# Shaping a minibinder against a bacterial hydrogenase

A phenylalanine projects from a loop of the target, a bacterial protein annotated as a hydrogenase. Around it lie further loops, some acidic, and helices bearing both greasy and basic side chains. The binder is a 75-residue minibinder with two helices.

Target sequence: MPGDRPATPPARILVAGIGNVFLADDGFGCEVAQALGRRPLPEGVRVADFGIRGMDLAYRMLEGWDTVVFVDAAPRGAAPGTLFVIEPDLREIADAAPETHAMDPVRVLALARHLSEGPLPRVLVVGCEPEVRMTGEEPDVQVGLSEPVRRAVDEAVPLVEKLLADLLDRTGEEVRSQ

Starting binder: DDELEKLKKEARKLLKEQVELEKEMAKVFEDIGFKNLSPEERKEAYRRYDELQDRYWATREKLKEFLEEIKREAQ

The predicted pose of the binder on its target:
């Protein structure tokens, strides 16, 4: 938000929830994005639930963001509900396995890289180890998140808020130092 | 109960459709992102993606209704 003559524009951060809310724990990212969207957000921050709209997200990444934070459920061999924060290496996209997820951060990054002739924003992933992912082949129906992943949503909200504050503080420190 | 099982059967059909639509959309997404498409092929890929996305949203609304009812019947 500019008031008087600002020396540096505020950082622009997009938080993007990814996944399918109807496939049990695959809805983790969407649930976190929705929870954040009901809260006050710092200036320069936008939160959106993209679901499985990977094409829209790839184009949205090209709109001049400084950082994009994906929120996604991804199996990594940890206990269900385990949260992690990683910064993927964009230079290693070429050897990505295409069958990990239908719409995962790697595929979205690859498309954004293809569409852009310039640099991509900084990318962070806030991930959660799932317990249950529905395929429709199961004899029963899991409605909503498993218990450990449901608890992880509650933990992920303040984790993302702290991450955003840290990212914005670095921009504020740069302005003050000048 | 017979009503709950009928709801679950319908929900499973829609869940399979959701998964299949996601697979089809991922294939189109991969073509756009990783293949060297001609302008005509690219235009067709975007059209196909839009079509799949429309089907996804229509199926999603039906599935939401069944899942909400399953949740109520299981209470």
């Amino acid at each position: 938000m500019p008031g008087d003559r600002p020396a540096t524009p505020p950082a622009r951060i997009l938080v993007a929830g990814i996944g399918n809310v109807f496939l049990a724990d695959d809805g983790f990212g969407c649930e976190v994005a929705q929870a954040l969207g009901r809260r006050p957000l710092p200036e320069g921050v936008r939160v959106a639930d993209f679901g499985i709209r990977g094409m829209d997200l790839a184009y949205r990444m090209l709109e001049g963001w400084d950082t994009v934070v994906f929120v996604d459920a991804a199996p990594r061999g940890a206990a269900p509900g385990t949260l992690f924060v990683i910064e993927p290496d964009l230079r290693e996209i070429a050897d990505a396995a295409p069958e990990t997820h239908a719409m995962d951060p790697v595929r979205v990054l690859a498309l954004a890289r293809h569409l852009s002739e310039g640099p991509l924003p900084r990318v962070l992933v806030v991930g959660c180890e799932p317990e249950v992912r529905m395929t429709g082949e199961e004899p029963d129906v899991q409605v909503g998140l498993s218990e450990p992943v449901r608890r992880a949503v509650d933990e992920a909200v303040p984790l993302v808020e702290k991450l955003l504050a840290d990212l914005l503080d670095r921009t504020g420190e740069e302005v003050r130092s000048q | 109960d017979d009503e709950l099982e009928k709801l679950k059967k319908e929900a499973r059909k829609l869940l399979k459709e959701q998964v299949e639509l996601e697979k089809e959309m991922a294939k189109v997404f991969e073509d756009i992102g990783f293949k060297n498409l001609s302008p005509e092929e690219r235009k067709e890929a975007y059209r196909r993606y839009d079509e799949l996305q429309d089907r996804y949203w229509a199926t999603r609304e039906k599935l939401k209704e069944f899942l909400e009812e399953i949740k109520r019947e299981a209470q």

Every structure and binding verdict here comes from computation rather than experiment. Each round mutates the reference, meaning the best design so far, and is compared with it.

## Round 1: L15F/E22R/M25W

Binder Leu15 rests on the target's Phe22, Glu22 hydrogen-bonds to target Asn20, and both Glu22 and Met25 touch target Ile52. Does L15F/E22R/M25W compromise binding?

Prediction: Yes, severely, so the reference stays. No reliable pose emerges. Three larger side chains may overcrowd the interface, but none can be singled out.

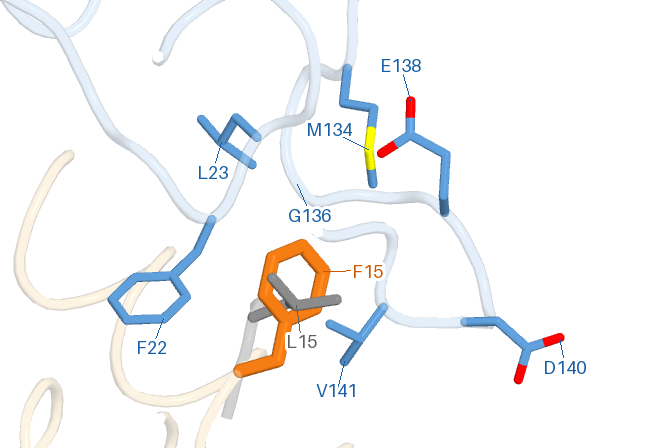
L15F near target Phe22 and Leu23, with the old side chain gray, the new one orange and target residues blue. Each close-up shows one of several predicted models, with close polar atoms joined by dashes; the text goes by what most predictions agree on, which may be fewer bonds.

## Round 2: K16E/K64R

Binder Lys16 forms a salt bridge with target Glu137, and Lys64 touches target Phe22. Does K16E/K64R improve or worsen binding?

Prediction: It worsens it, and the pair is dropped. The pose is uncertain, though placing an acid opposite Glu137 plausibly turns attraction into repulsion.

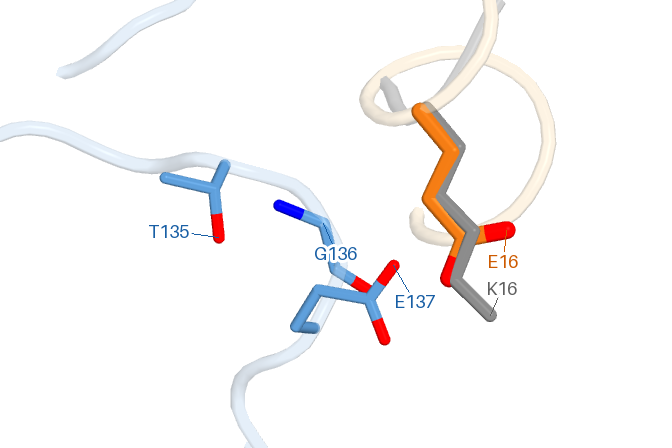
K16E, laid onto the earlier design's pose, near target Gly136 and Glu137.

## Round 3: E30D/R60S

Binder Glu30 only grazes target Pro98, while Arg60 lies against target Phe22. Quick check on E30D/R60S: gain, loss, or wash?

Prediction: A large gain, making this the reference. Asp30 meets target Ala97 and forms a salt bridge with Arg107, Ser60 still touches Phe22, and binder Phe34 gains target Ala96 and Ala97. The shorter acid may position its charge better, although R60S could also contribute.

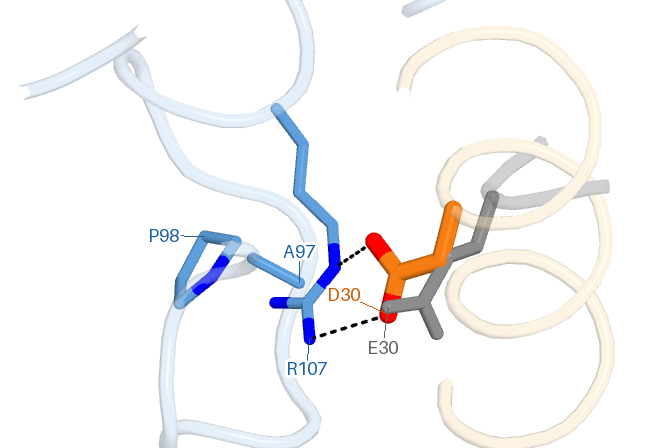
E30D beside target Ala97, Pro98 and Arg107.

## Round 4: E22Q/F29I

Binder Glu22 bonds to target Asn20 near the like-charged Asp26. Phe29 sits among target Gly54, Met55, Met103, Arg107 and Leu111. Is E22Q/F29I likely to hurt the interaction?

Prediction: No, it probably stays the same, and so does the reference. Gln22 keeps the hydrogen bond without the charge. Ile29 reaches fewer neighbours, and binder Phe34 loses the target's Ala96–Pro98 stretch, so gains and losses may cancel.

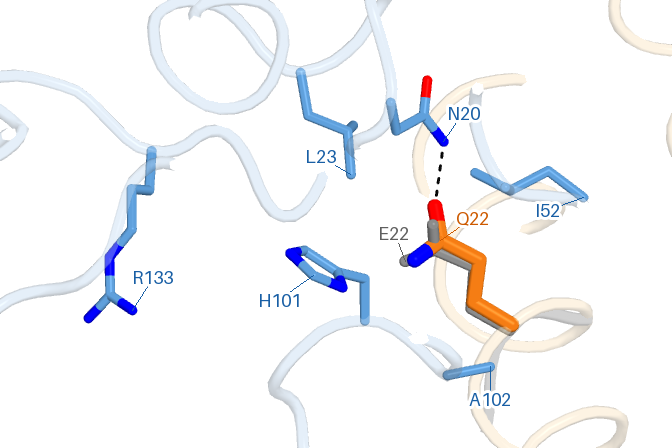
E22Q near target Asn20 and Ile52.

## Round 5: L15R/L67M

Binder Leu15 and Leu67 both touch target Phe22, and Leu67 also meets Val143. What happens to binding with L15R/L67M?

Prediction: It deteriorates sharply, and neither mutation is kept. Arg15 bonds to the backbone of target Met134, while Met67 lies against Val141 and Val143. Both leave Phe22, and binder Lys16 loses its salt bridge. Together, these losses may outweigh the new bond.

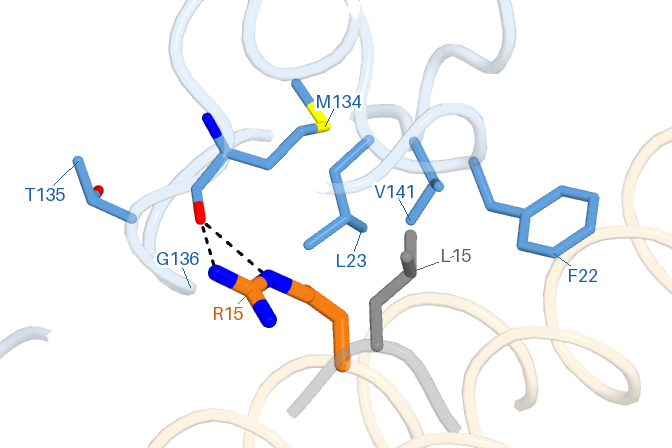
L15R near target Phe22, Leu23 and Met134.

## Round 6: L15R/G33T/Q53M

Binder Leu15 covers target Phe22, Gly33 brushes target Ala110 and His114, and Gln53 has no steady partner. Does L15R/G33T/Q53M compromise binding?

Prediction: Yes, it weakens it, so the reference holds. Thr33 reaches target Ala110 and Leu111, and Met53 finds Ile52. Arg15 again turns toward target Met134, and the Lys16 salt bridge again disappears, suggesting that this arrangement is costly.

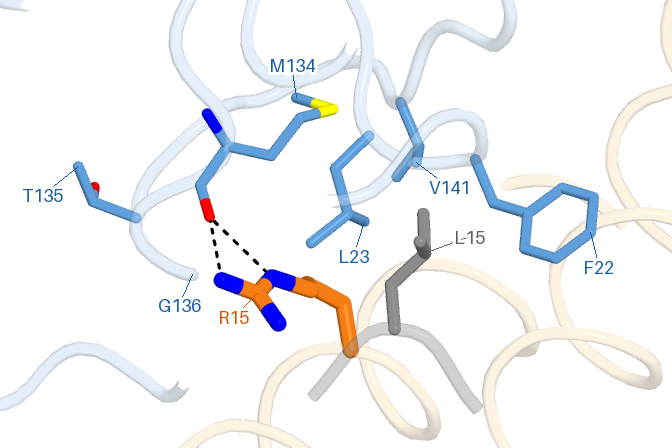
L15R, from the triple mutant, near target Leu23 and Met134.

## Round 7: L15A/K16Y

Binder Leu15 touches target Phe22, and Lys16 pairs with target Glu137. Does L15A/K16Y improve or worsen binding?

Prediction: It worsens it greatly and is set aside. Ala15 touches target Val141 instead of Phe22. Tyr16 bonds to the backbone of target Gly136 and Glu138, which apparently cannot repay the lost charge pair and nonpolar cover.

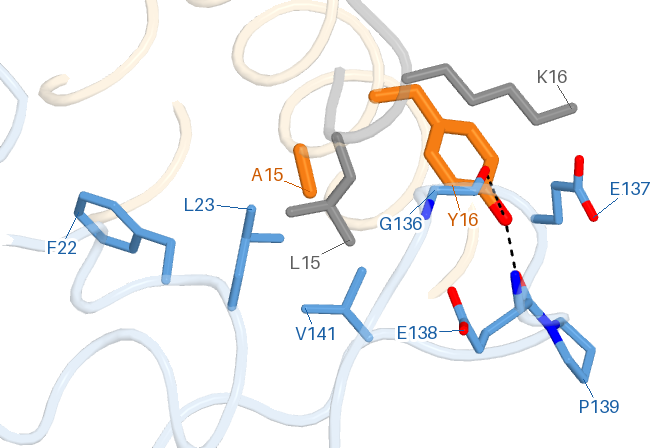
K16Y and L15A near target Phe22, Gly136, Glu137 and Val141.

## Round 8: D30S/L63G

Binder Asp30 pairs with target Arg107, and Leu63 leans on target Phe22. Is D30S/L63G a gain, a loss, or a wash?

Prediction: A heavy loss, leaving the reference unchanged. Ser30 and Gly63 hardly reach those partners. Losing the salt bridge or the hydrophobic contact could explain it, and glycine may also loosen the second helix.

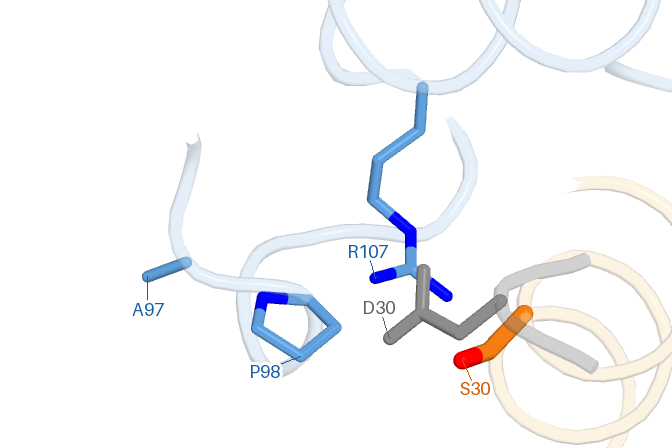
D30S near target Ala97, Pro98 and Arg107.

## Round 9: K23E/I32E

Binder Lys23 lies against target His101, and Ile32 against target Leu111. Would K23E/I32E be likely to hurt the interaction?

Prediction: Yes, badly, and the pair is discarded. The model settles on no dependable pose. A carboxylate beside a leucine may be costly to strip of water, but the two mutations are not separated here.

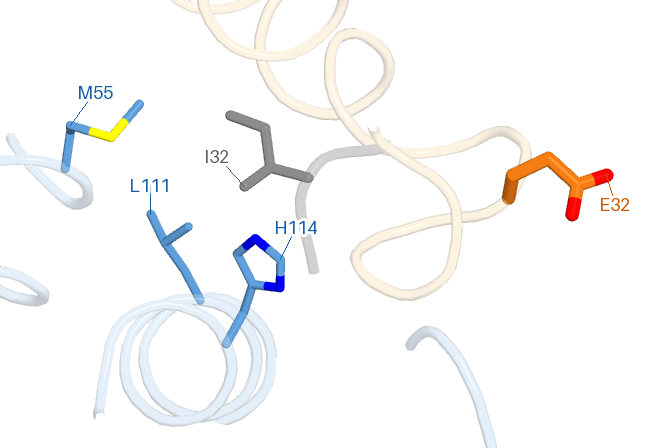
I32E, laid onto the earlier design's pose, near target Met55, Leu111 and His114.

## Round 10: F29M/F34L/Y56M

Binder Phe29 fills the patch around target Gly54 and Leu111, Phe34 spans target Ala96–Pro98 and Ala110, and Tyr56 meets target Asn20 and Ile52. What happens to binding with F29M/F34L/Y56M?

Prediction: It probably stays level, and the reference remains. Met29 occupies much the same patch, Leu34 just skims Ala110, and Met56 keeps Ile52 but loses the Asn20 hydrogen bond. The contacts do not explain why these losses cost so little.

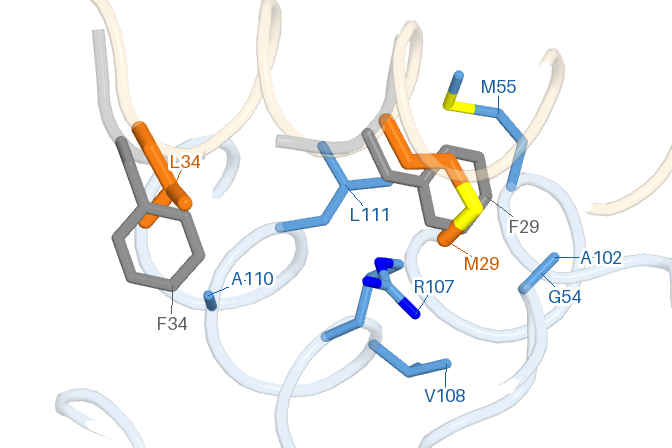
F29M and F34L near target Gly54, Arg107, Ala110 and Leu111.

## Round 11: F29W/F34M

Binder Phe29's partners include target Met55 and Leu111, while Phe34 covers the target's Ala97 loop. Does F29W/F34M compromise binding?

Prediction: Yes, so it is not adopted. Trp29 gains target Val108 but loses Met55 and Leu111, Met34 finds no steady partner, and binder Arg42 leaves target His114. The larger ring may fit this patch poorly.

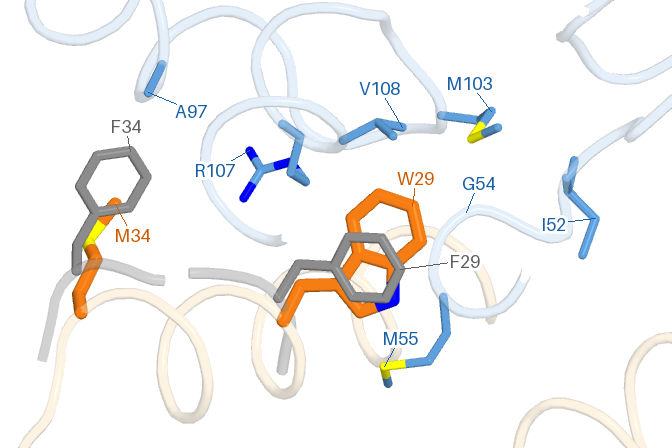
F29W and F34M near target Met55, Ala97, Arg107 and Val108.

## Round 12: R12H/V19L

Binder Arg12 bonds to the backbone of target Pro139, and Val19 touches target Leu23 and Thr135. Does R12H/V19L improve or worsen binding?

Prediction: It worsens it considerably, and the reference stands. His12 bonds to the target's Glu138 backbone instead, Leu19 loses Thr135, and binder Lys8 gives up its salt bridge to target Asp140. The first helix may sit less well along this acidic loop.

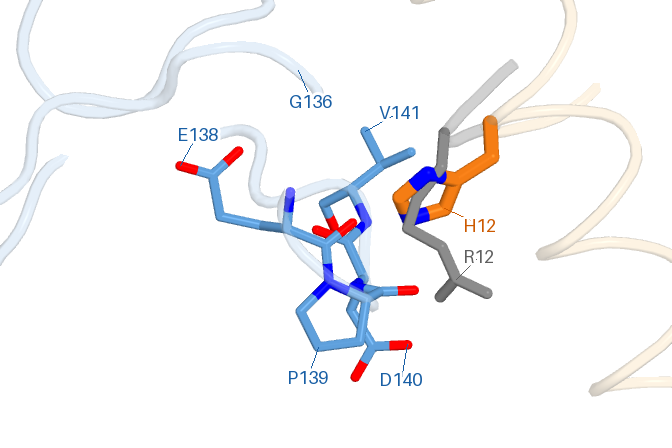
R12H beside target Glu138, Pro139 and Val141.

## Round 13: G33T/W57D

Binder Gly33 only skims target Ala110 and His114, and Trp57 has no steady contact in the reference. Quick check on G33T/W57D: gain, loss, or wash?

Prediction: A gain, and both mutations carry forward. Thr33 nestles against target Ala110 and Leu111, with a backbone hydrogen bond to His114. Asp57 forms a salt bridge with target Arg53. Either could help, and Thr33's similar fit in round 6 suggests that the loss there arose elsewhere.

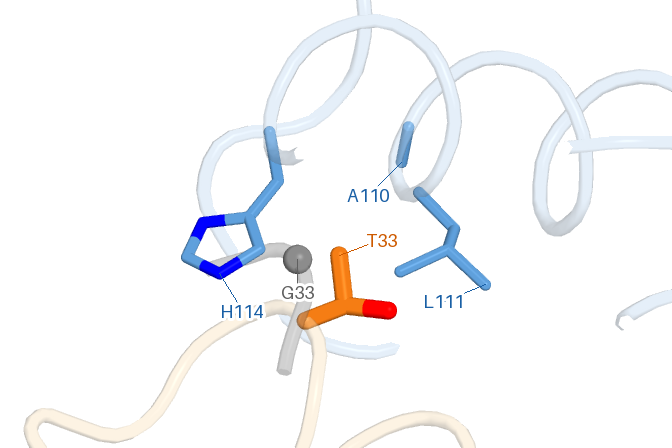
G33T beside target Ala110, Leu111 and His114.

## Round 14: Q18D/F29W

Binder Gln18 touches target Phe22, and Phe29 occupies the target's Gly54 patch. Is Q18D/F29W likely to hurt the interaction?

Prediction: Yes, it likely does, so neither is kept. Asp18 scarcely reaches Phe22. Trp29 keeps the old partners and adds target Val108, but binder Asp30 and Phe34 lose contacts along the target's Asp95–Ala97 loop. As in round 11, its bulk may disturb its neighbours.

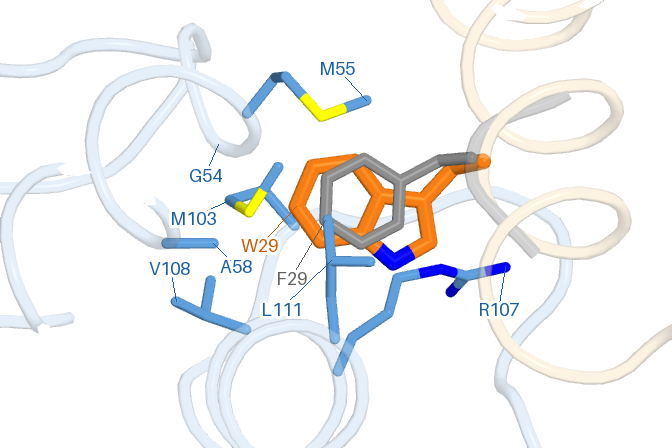
F29W among target Gly54, Met55, Val108 and Leu111.

## Round 15: L15R/F29I/Y56F

Binder Leu15 rests on target Phe22, Phe29 fills the target's Gly54 patch, and Tyr56 bonds to target Asn20 while touching Ile52. What happens to binding with L15R/F29I/Y56F?

Prediction: It probably improves, and this becomes the reference. Arg15 now bonds to the backbone of target Gly136, Glu138 and Asp140, where carbonyls suit its guanidinium group. Ile29 retains the whole patch, and Phe56 keeps Ile52. Arginine's different placement may explain the contrast with rounds 5 and 6, but no single mutation can be credited.

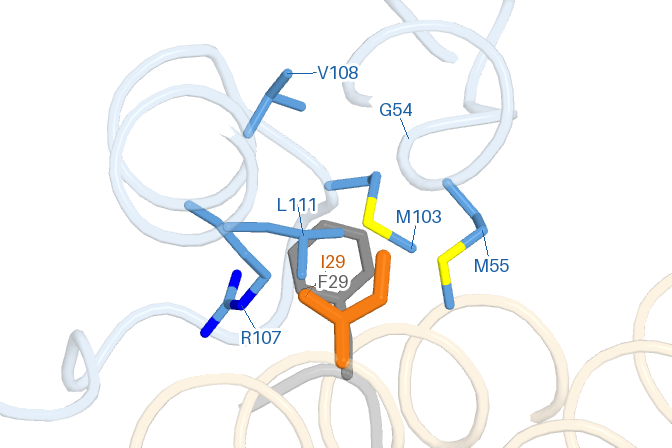
F29I among target Gly54, Met55, Met103, Arg107 and Leu111.

## Round 16: R12K/Q18K/F56L

Binder Arg12 bonds to the target's Pro139 backbone, Gln18 bonds to target Asn20, and Phe56 touches target Ile52. Does R12K/Q18K/F56L compromise binding?

Prediction: Yes, greatly, and the reference is retained. All three positions still touch the target, but both hydrogen bonds vanish, as does binder Glu22's bond to the target's Met103 backbone. Hydrogen-bond geometry seems to matter more here than positive charge alone.

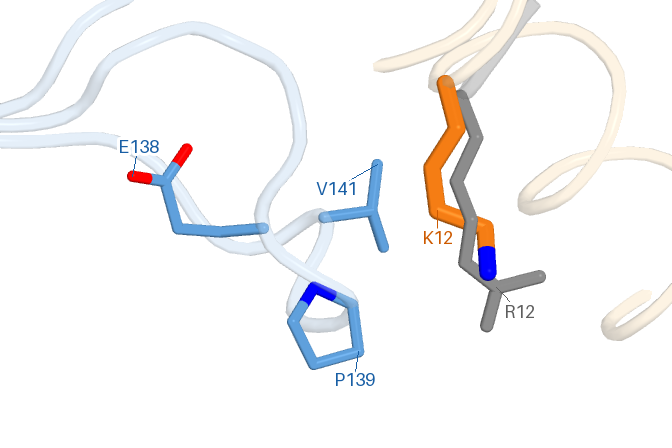
R12K beside target Glu138, Pro139 and Val141.

## Round 17: R15L/K23E/T33S

Binder Arg15 grips the target's acidic loop, Lys23 touches target His101, and Thr33 meets target Ala110 and Leu111. Does R15L/K23E/T33S improve or worsen binding?

Prediction: Neither; it looks neutral, so the reference stays. Leu15 covers target Phe22 and Leu23, Glu23 keeps His101, and Ser33 bonds to the Leu111 backbone. Binder Lys8 regains target Asp140. Position 15 appears to have two workable solutions, and the tolerance of K23E points toward I32E as the problem in round 9.

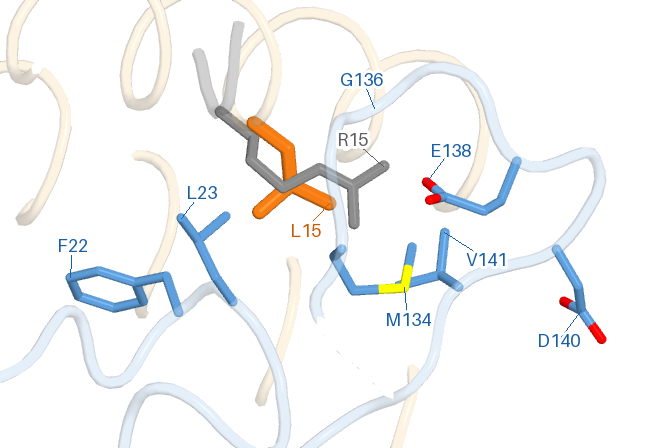
R15L near target Phe22, Leu23, Gly136 and Glu138.

## Round 18: F56Y/L63F/L67A

Binder Phe56 touches target Ile52, while Leu63 and Leu67 flank target Phe22. Is F56Y/L63F/L67A a gain, a loss, or a wash?

Prediction: A loss, so it is not kept. Tyr56 restores the bond to target Asn20 and Phe63 adds Leu23, but Ala67 reaches only Val143. Binder Arg15 also swings from target Gly136 and Glu138 toward Met134. Reshaping the cover over Phe22 may unsettle the neighbouring loop contacts.

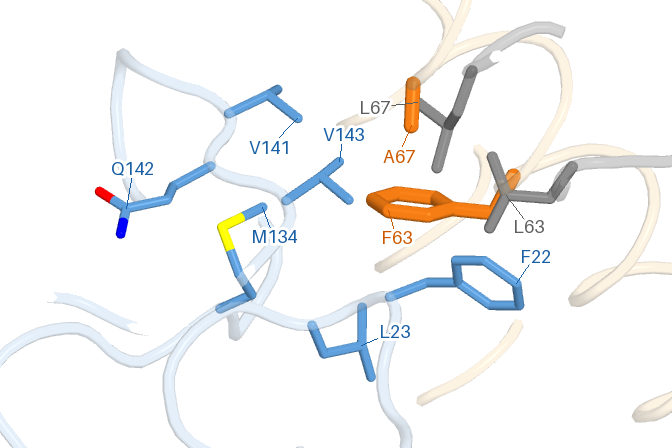
L63F and L67A near target Phe22, Leu23, Val141 and Val143.

## The resulting design

The best design comes from round 15 and carries L15R/F29I/E30D/G33T/Y56F/W57D/R60S. It is predicted to bind far better than the start, with a confidently modelled interface.

Final binder: DDELEKLKKEARKLRKEQVELEKEMAKVIDDITFKNLSPEERKEAYRRYDELQDRFDATSEKLKEFLEEIKREAQ

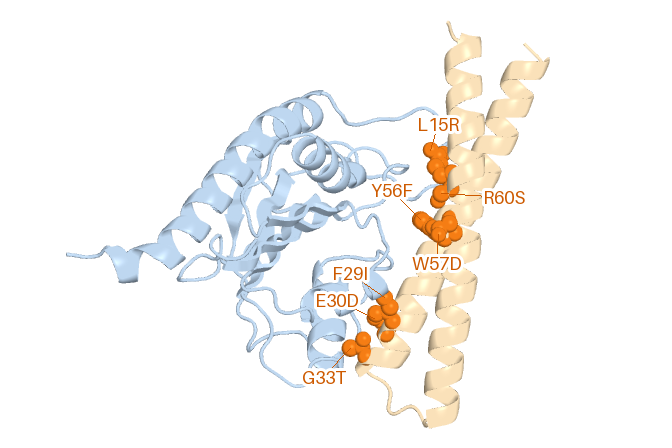
The whole final complex, with the target pale blue, the binder pale orange and the side chains that differ from the start as orange spheres.

## What does this target want from a binder?

The predictions favor nonpolar cover for target Phe22, supplied by binder Leu63 and Leu67. Along the target's acidic loop they favor Arg12 and Lys16, with Val19 against target Leu23. Position 15 takes either leucine on Phe22 or arginine directed at the loop backbone around Glu138.

Across the middle, they favor hydrogen-bonding side chains at binder positions 18 and 22 for target Asn20, and a hydrophobic one such as Phe56 for target Ile52. Binder Tyr46 and Tyr49 meet target Met55, though neither is mutated here.

Farther along, they favor isoleucine, phenylalanine or methionine at binder position 29, a nonpolar residue at 32, and threonine or serine at 33. Aspartates at 30 and 57 complement target Arg107 and Arg53.

The predictions disfavor designs with tryptophan at 29, an acid at 16 or 32, a replacement for Arg12, or a much smaller side chain at 15, 63 or 67. Because every round combines mutations, these preferences remain inferences about individual positions.